The target is a DUF4160 domain-containing protein from an unclassified Spirosoma, and the sequence may be just one domain of it.

Target sequence: MPTYFILSAWRYFARSYDLVYEPCHVHAQKGSRKLCKYWVFADGTIELADSKGLTKRELSTISAVISQEIETIKEAYESYCRQNRIAINYKTRRTIR

Starting binder sequence: MLSDEEAIAEFRKIMGKYAPYLSGDPKMIRKAAKEFRELAKKNDSPFSKIIKESIDELDKLAAEYEALQ

A model of the two together, with the target as the first chain:
Amino acid sequence: MPTYFILSAWRYFARSYDLVYEPCHVHAQKGSRKLCKYWVFADGTIELADSKGLTKRELSTISAVISQEIETIKEAYESYCRQNRIAINYKTRRTIR
Amino acid sequence: MLSDEEAIAEFRKIMGKYAPYLSGDPKMIRKAAKEFRELAKKNDSPFSKIIKESIDELDKLAAEYEALQ
């Protein structure tokens, strides 16, 4: 399980079994009750995928941290993929309209 | 022995089968880990590390749900 980093009691990570078939993503977790997931797009922007037990303020803070550290996260993800023989895959934004 | 490409394809099939249950069905999560154990016997390469990590993560996830029952 790749842990990208820990900041202010929040763990920013991905699950190994998710990375085999999902694009690059980041979970942020504090304790057992606060968890969210963000997609990482090829251009380095992010989008909330899911959350549980989090306030809007917490999500805004997490979003800002992920965005600030986005290049660190992308480098860690790509290194993990190369070490483990997984194709590097980023989610692509599409205009629905 | 499966190639990495073949093992990745099997891994994805197992995840597709069990993904709907990973949000709260520990019996199905344990079944997924069992299938990954069998897959790990068929691949001895850098990818097999991910298979083994995934087994550990799935067993821990199942245990978390079992503790809530």
């Amino acid at each position: 399980m790749p842990t990208y980093f820990i900041l202010s009691a929040w763990r920013y990570f991905a699950r190994s079994y998710d990375l085999v078939y999902e694009p690059c993503h980041v979970h942020a977790q504090k304790g057992s009750r606060k968890l969210c997931k963000y997609w990482v797009f090829a251009d380095g922007t992010i989008e909330l995928a899911d959350s549980k037990g989090l306030t809007k303020r917490e999500l805004s803070t997490i979003s800002a941290v992920i965005s600030q550290e986005i290049e660190t996260i992308k480098e860690a993800y790509e290194s993990y993929c190369r070490q483990n023989r997984i194709a590097i895959n980023y989610k692509t934004r599409r205009t629905i309209r | 022995m499966l190639s990495d490409e073949e093992a990745i394809a099997e891994f994805r099939k197992i995840m597709g089968k069990y993904a709907p249950y990973l949000s709260g069905d520990p019996k199905m999560i344990r079944k997924a880990a069992k299938e990954f154990r069998e897959l790990a016997k068929k691949n001895d390469s850098p990818f097999s590390k991910i298979i083994k990590e995934s087994i550990d993560e799935l067993d821990k996830l199942a245990a978390e749900y079992e503790a809530l029952q």

All structures and binding effects here are computed rather than measured, and could be mistaken.

## Design 1: E57N and L58I

In the binder's third helix, Glu57 hydrogen-bonds to target Met1 and Ser16, and both it and Leu58 rest against target Tyr17. Introduced into the binder, E57N and L58I lower the predicted affinity. No reliable complex emerges. Asparagine may be too short to replace glutamate, or branched isoleucine may fit poorly. The starting binder remains the parent sequence.

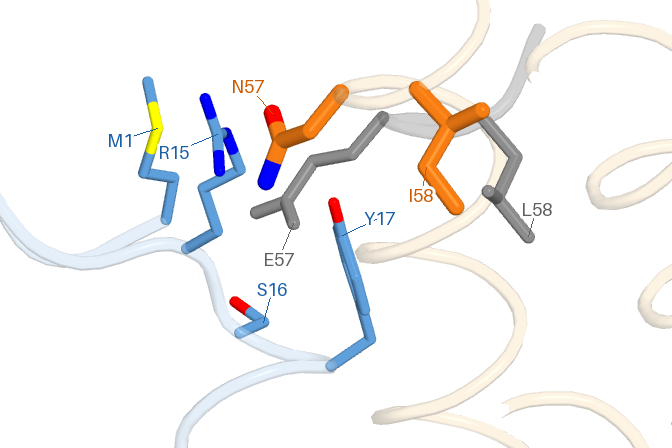
E57N and L58I near target Met1, Ser16 and Tyr17, with old side chains gray, new ones orange and target residues blue. Only one of the repeated predictions is pictured each time, with dashes for its possible hydrogen bonds; the discussion ignores those that don't recur across predictions.

## Design 2: E53L and S54V

On the same helix, binder Glu53 hydrogen-bonds to target Ser16 and Tyr80, and binder Ser54 to the backbone of target Tyr17. Following E53L and S54V, the binder is expected to bind less tightly than the parent sequence. Its placement becomes uncertain, plausibly because neither new side chain can form hydrogen bonds.

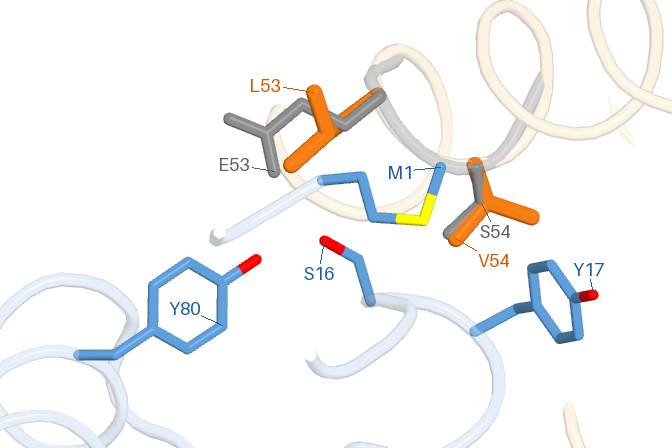
E53L and S54V beside target Ser16, Tyr17 and Tyr80.

## Design 3: I50M and L61Q

Binder Ile50, also in the third helix, nestles among target Val20, Tyr80, Asn84 and Ile86, while binder Leu61 only grazes target Tyr17. Compared with the parent sequence, I50M with L61Q is predicted to be worse. The binding mode is unresolved. Methionine may be too long for this recess, though the glutamine could also be responsible.

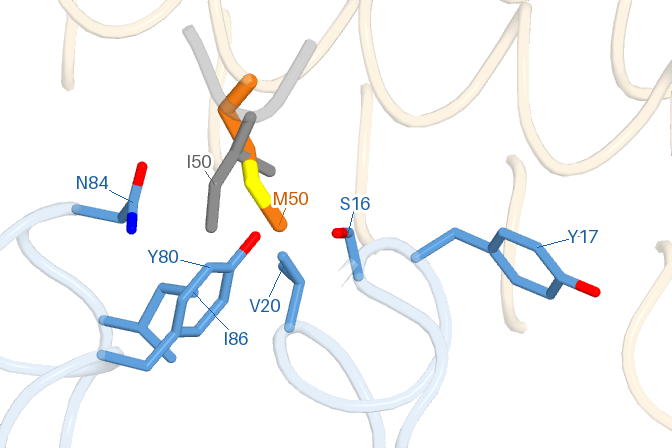
I50M among target Val20, Tyr80, Asn84 and Ile86.

## Design 4: L58S and L61N

Binder Leu58 lies against target Tyr17, with binder Leu61 at the ring's fringe. If L58S and L61N are tested, the prediction is that they come out behind the parent sequence. The binder finds no dependable position. Small polar side chains probably give the tyrosine less cover and may loosen the binder's own core.

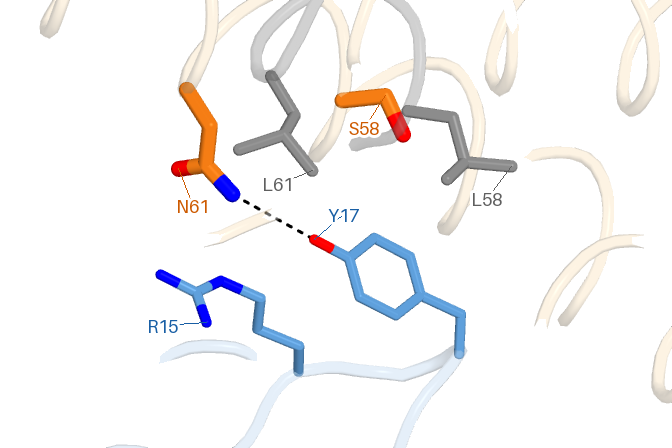
L58S and L61N near target Arg15 and Tyr17.

## Design 5: E53N and E57W

Binder Glu53 and Glu57, a helical turn apart, share target Ser16 as a hydrogen-bond partner and also reach target Tyr80 and Met1, respectively. Together, E53N and E57W compromise the computed affinity. No convincing arrangement is found. A shorter amide and a bulky ring probably cannot rebuild the glutamates' network.

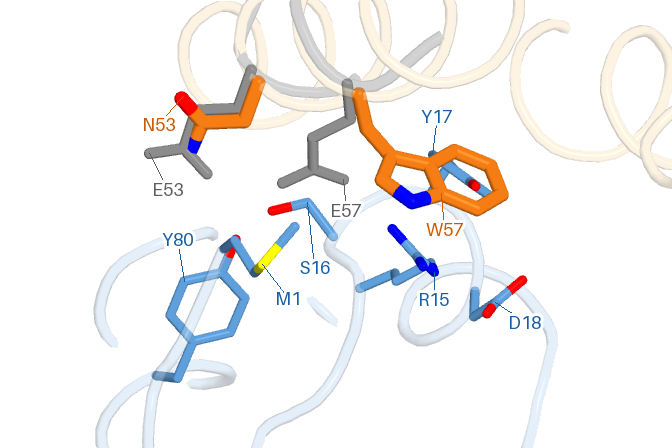
E53N and E57W laid onto the earlier design's pose, near target Met1, Ser16 and Tyr80.

## Design 6: R12Q and S23E

Arg12, in the binder's first helix, hydrogen-bonds to the backbone of target Val20, while Ser23, in the following loop, has no lasting partner on the target. With R12Q and S23E, the binder is predicted to bind far more tightly.

Binder Gln12 keeps the backbone bond, and binder Glu23 forms a salt bridge with target Arg15. That new charge pair is a likely contributor, although the two changes are not tested separately. Both carry forward into the new parent sequence.

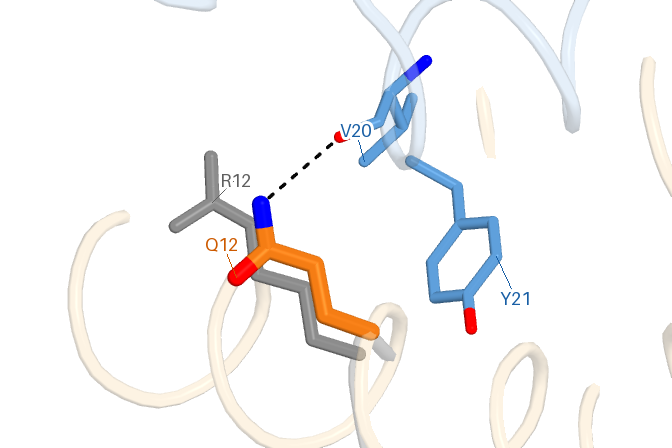
R12Q beside target Val20 and Tyr21.

## Design 7: Q12L and P46Q

Binder Gln12 bonds to the backbone of target Val20, and Pro46, early in the binder's third helix, brushes target Gln83, Asn84 and Arg85. Against the parent sequence, Q12L with P46Q is computed to be worse.

Binder Leu12 leans on target Tyr21, and binder Gln46 bonds to the target's Gln83 backbone and touches its Arg85. These additions apparently fail to repay the lost Val20 bond and binder Ile50's lost contact with target Tyr80.

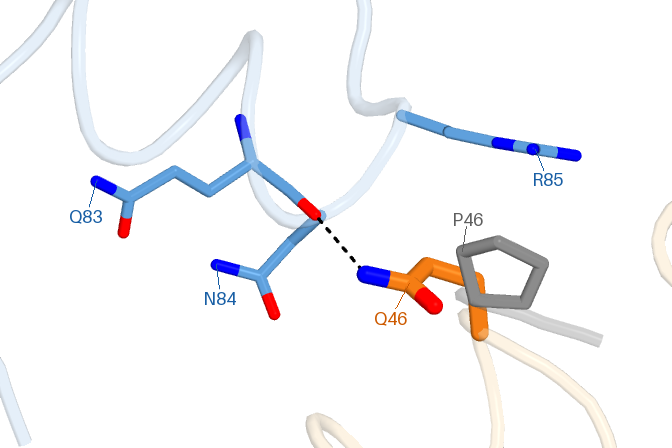
P46Q beside target Gln83, Asn84 and Arg85.

## Design 8: F11Y and F47Y

Phe11 in the binder's first helix covers target Tyr17 and Val20, and Phe47 in its third meets target Val20 and Ile86. If tested, F11Y and F47Y should fall far behind the parent sequence in predicted binding. The complex cannot be placed with confidence. Each change adds a hydroxyl, which may be costly to bury in this greasy patch.

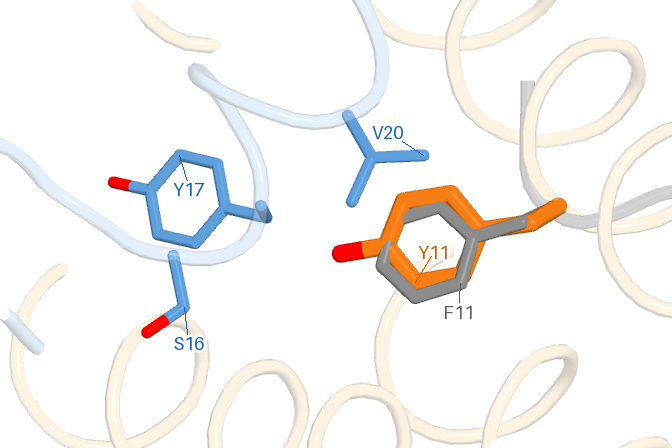
F11Y near target Ser16, Tyr17 and Val20.

## Design 9: I8E and F47W

Ile8, in the binder's first helix, lightly touches target Val20, Arg85 and Ile86, next to where binder Phe47 packs. Introducing I8E and F47W greatly reduces the modelled affinity.

Binder Glu8 finds no steady partner, and binder Trp47 keeps target Val20 but loses Ile86. Binder Gln12 loses its backbone bond and Ile50 its contact with target Tyr80, while binder Glu64 and Leu68 reach target Gln29 and Arg33. This suggests that the added bulk or charge shifts the binder.

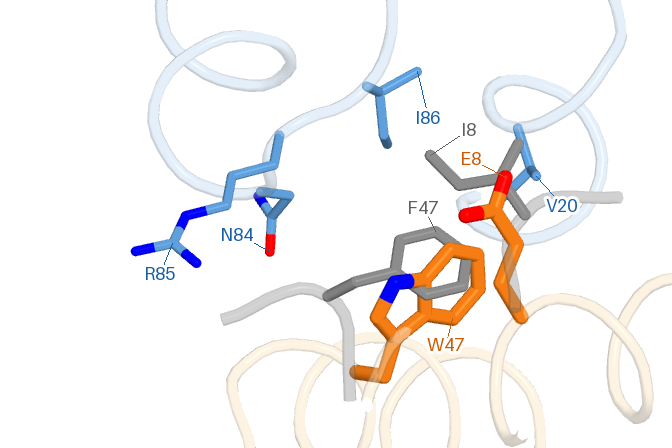
I8E and F47W near target Val20, Arg85 and Ile86.

## Design 10: A19Y and I50N

Ala19, in the binder's first helix, scarcely reaches target Tyr21, while binder Ile50 sits among target Val20, Tyr80, Asn84 and Ile86. Following A19Y and I50N, much tighter binding is predicted.

Binder Tyr19 lies against target Tyr21 and Glu22 and hydrogen-bonds to the latter. Binder Asn50 bonds to the target's Ser16 backbone and Tyr80, bonds to its Asn84 through a backbone group, and still touches its Ile86. Binder Asp4 also settles against target Arg85. The recess seems to suit a compact amide that satisfies its polar groups, though the tyrosine may share the credit. Both changes join the parent sequence.

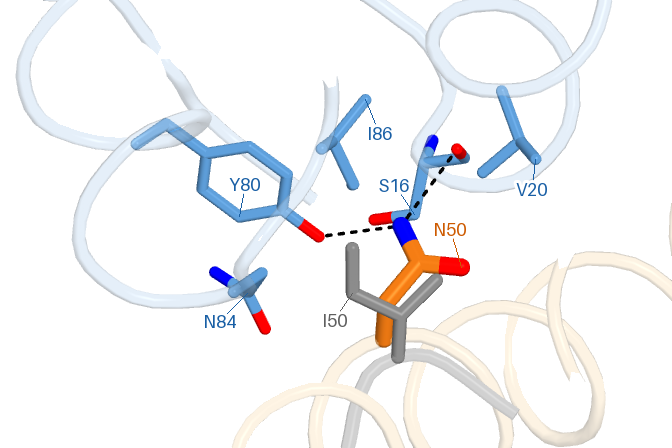
I50N among target Ser16, Tyr80, Asn84 and Ile86.

## Design 11: R30K and S45G

Neither Arg30, in the binder's second helix, nor Ser45, in the loop before its third, makes steady contact with the target. Relative to the parent sequence, R30K with S45G is predicted to be better. The new residues also stay clear of the target, so contacts do not explain the gain. Both changes are carried forward.

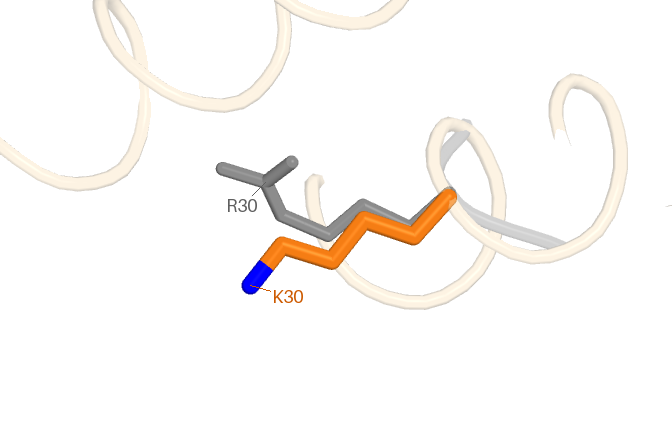
R30K, with no target residue close enough to be drawn.

## Design 12: M15R and E53L

Met15, in the binder's first helix, spans target Tyr17 and Tyr21, and binder Glu53 now bonds to target Met1, Ser16 and Tyr80. If M15R and E53L are tested, they are expected to trail the parent sequence badly. No trustworthy pose results. The pair puts charge on an aromatic surface and a hydrocarbon in a polar site, and either could be disruptive.

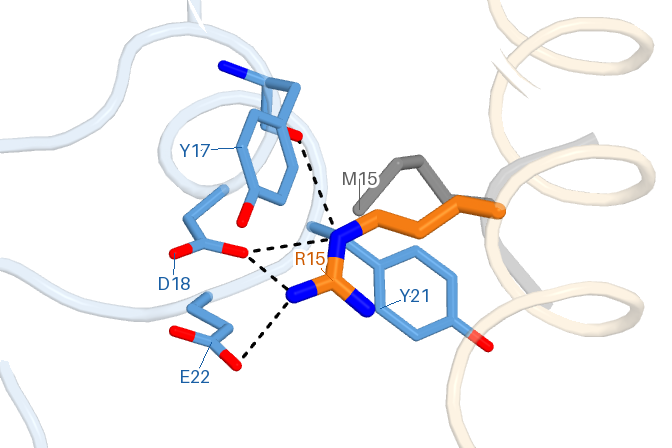
M15R near target Tyr17 and Tyr21.

## Design 13: D4W and L61F

Asp4, at the start of the binder's first helix, rests on target Arg85, and binder Leu61 skims target Tyr17. In this binder, D4W and L61F sharply lower the predicted affinity.

Binder Trp4 touches target Asn84 and Arg85, and binder Phe61 touches target Arg15. However, binder Asn50 loses target Ile86, and binder Glu23 ends up near the like-charged target Asp18. Large rings at the edges may displace better interactions, and the negative charge beside target Arg85 is gone.

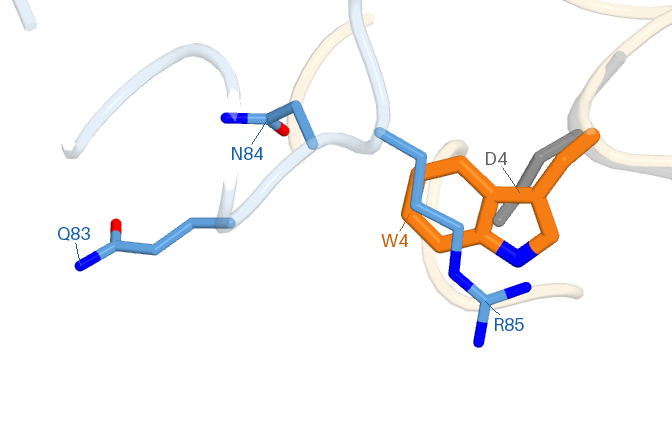
D4W beside target Gln83, Asn84 and Arg85.

## Design 14: Q12D and E57Y

Binder Gln12 touches target Val20 and bonds to its backbone, while binder Glu57 bonds to target Met1 and Ser16. After Q12D and E57Y, the binder is expected to hold the target far less tightly. Its orientation is left in doubt. Aspartate lacks the hydrogen-bond donor that arginine and glutamine offer, and tyrosine is probably a poor substitute for a carboxylate.

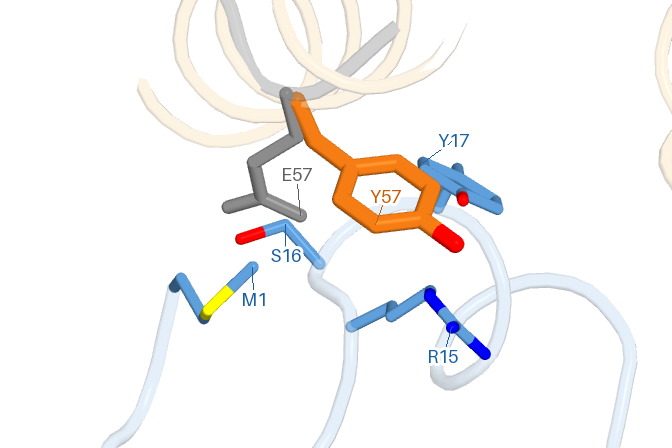
E57Y laid onto the earlier design's pose, near target Met1, Ser16 and Tyr17.

## Design 15: F11M and L22M

Binder Phe11 contacts target Tyr17 and Val20, and Leu22, ending the binder's first helix, also meets that tyrosine. Compared with the parent sequence, F11M with L22M is computed to be roughly equivalent.

Binder Met11 keeps only target Val20, and binder Met22 hardly reaches target Tyr17, but binder Phe36 now packs against that ring. Hydrophobic side chains seem able to compensate for one another here. The parent sequence stays as it is.

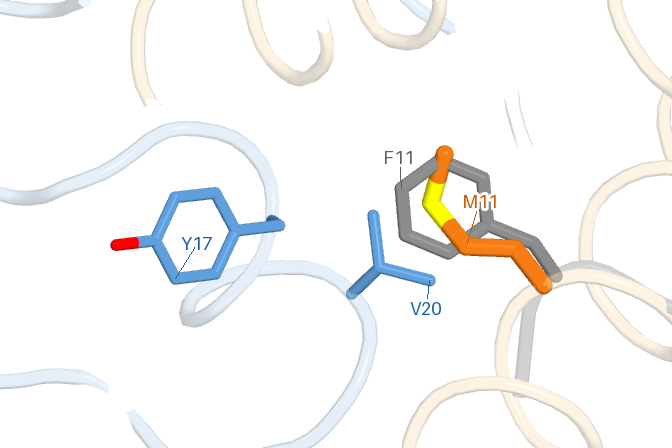
F11M beside target Tyr17 and Val20.

## Design 16: D4Q and M15F

Binder Asp4 lies against target Arg85, and binder Met15 against target Tyr17 and Tyr21. If tested, D4Q and M15F should land well behind the parent sequence, by a large predicted margin.

Binder Gln4 bonds to the backbone of target Asn84 and Arg85, binder Phe15 keeps both tyrosines, and binder Glu57 gains target Arg15. Yet binder Tyr19 loses its hold on target Tyr21 and Glu22. The rigid ring may crowd it out, and removing the aspartate's charge may also matter.

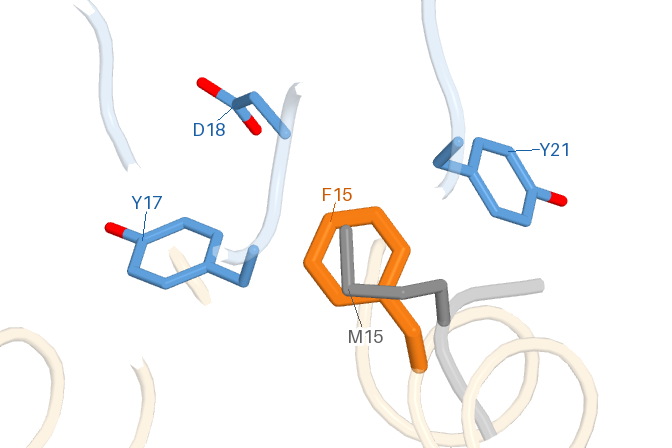
M15F near target Tyr17, Asp18 and Tyr21.

## Design 17: S54L and L58E

Binder Ser54 and Leu58 both touch target Tyr17, and the serine also bonds to its backbone. Introduced together, S54L and L58E severely compromise the predicted affinity. No settled binding mode appears. Leucine probably crowds the serine's site and cannot replace its bond, while glutamate brings charge against the ring.

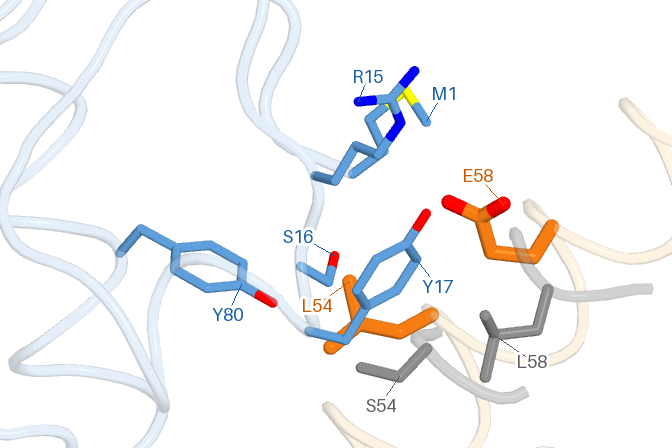
S54L and L58E laid onto the earlier design's pose, near target Ser16 and Tyr17.

## Design 18: F11D and E57M

Binder Phe11 covers target Tyr17 and Val20, and binder Glu57 bonds to target Met1 and Ser16. Following F11D and E57M, modelled binding is far weaker than in the parent sequence. The docking is unreliable, probably because a hydrophobic patch gains a charge while a polar site loses its partner.

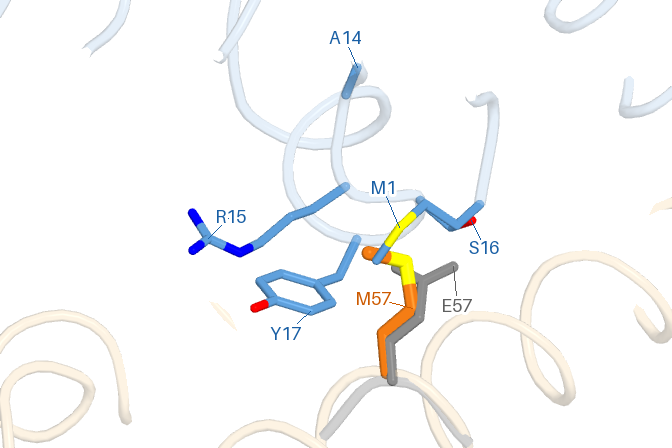
E57M laid onto the earlier design's pose, near target Met1, Ser16 and Tyr17.

## Design 19: F11Y and L61Y

Binder Phe11 sits on target Tyr17 and Val20, while binder Leu61 is only just within reach of that tyrosine. Against the parent sequence, F11Y with L61Y is predicted to be far worse.

Binder Tyr11 keeps both contacts, and binder Tyr61 bonds to target Arg15 and touches target Tyr17. But binder Gln12 no longer packs against target Val20, binder Glu57 loses its bond to target Met1, and binder Lys60 approaches the like-charged target Arg11. Either tyrosine may nudge the binder out of register.

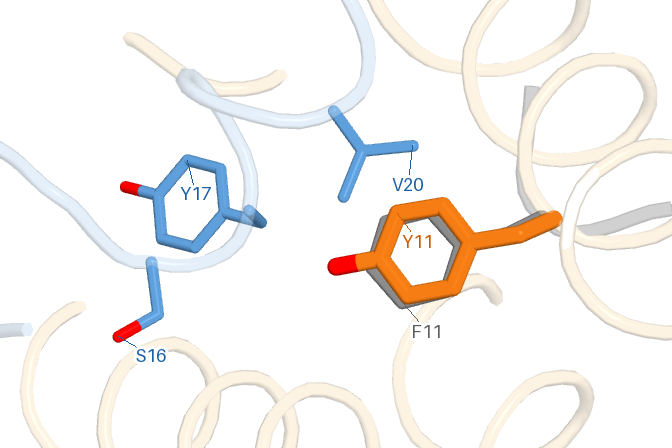
F11Y against target Tyr17 and Val20.

## What the predictions favor

The best overall is design 11, which carries R12Q, A19Y, S23E, R30K, S45G and I50N. It has a confidently modelled interface and is predicted to bind far better than the starting binder.

Final binder sequence: MLSDEEAIAEFQKIMGKYYPYLEGDPKMIKKAAKEFRELAKKNDGPFSKNIKESIDELDKLAAEYEALQ

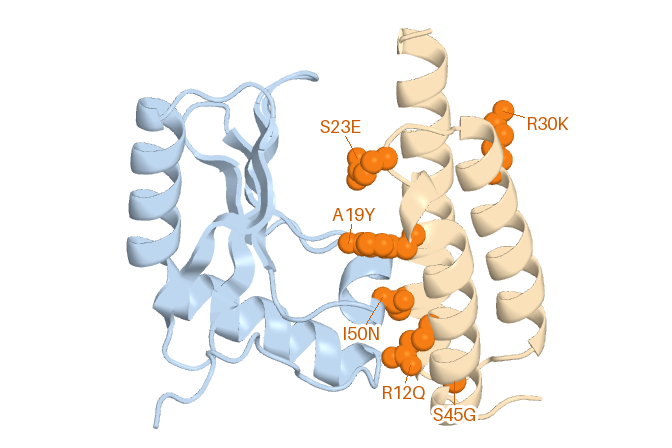
The final complex, with the target pale blue, the binder pale orange and side chains that differ from the start as orange spheres.

Because every design pairs two changes, preferences at single positions are inferences. The predictions favor hydrophobic cover for target Tyr17, Val20, Tyr21 and Ile86, supplied by binder Phe11, Met15, Leu22, Phe47 and Leu58. Methionines at binder positions 11 and 22 are tolerated together, but designs that add charge, hydroxyls or larger rings to this patch all fare worse.

Beside the patch, the predictions favor precise polar partners. Binder Asn50, Glu53 and Glu57 bond to the cluster of target Met1, Ser16 and Tyr80, and small binder Ser54 bonds to the backbone of target Tyr17. Every design replacing Glu53, Ser54 or Glu57 loses its well-defined pose, so these are best kept.

At the rim, the favored binder residues are a donor such as Gln12 for the backbone of target Val20, Tyr19 for target Tyr21 and Glu22, and acidic Glu23 and Asp4 near target Arg15 and Arg85. The predictions argue against bulky aromatics at binder positions 4 and 61, and against new edge contacts that come at the cost of established ones.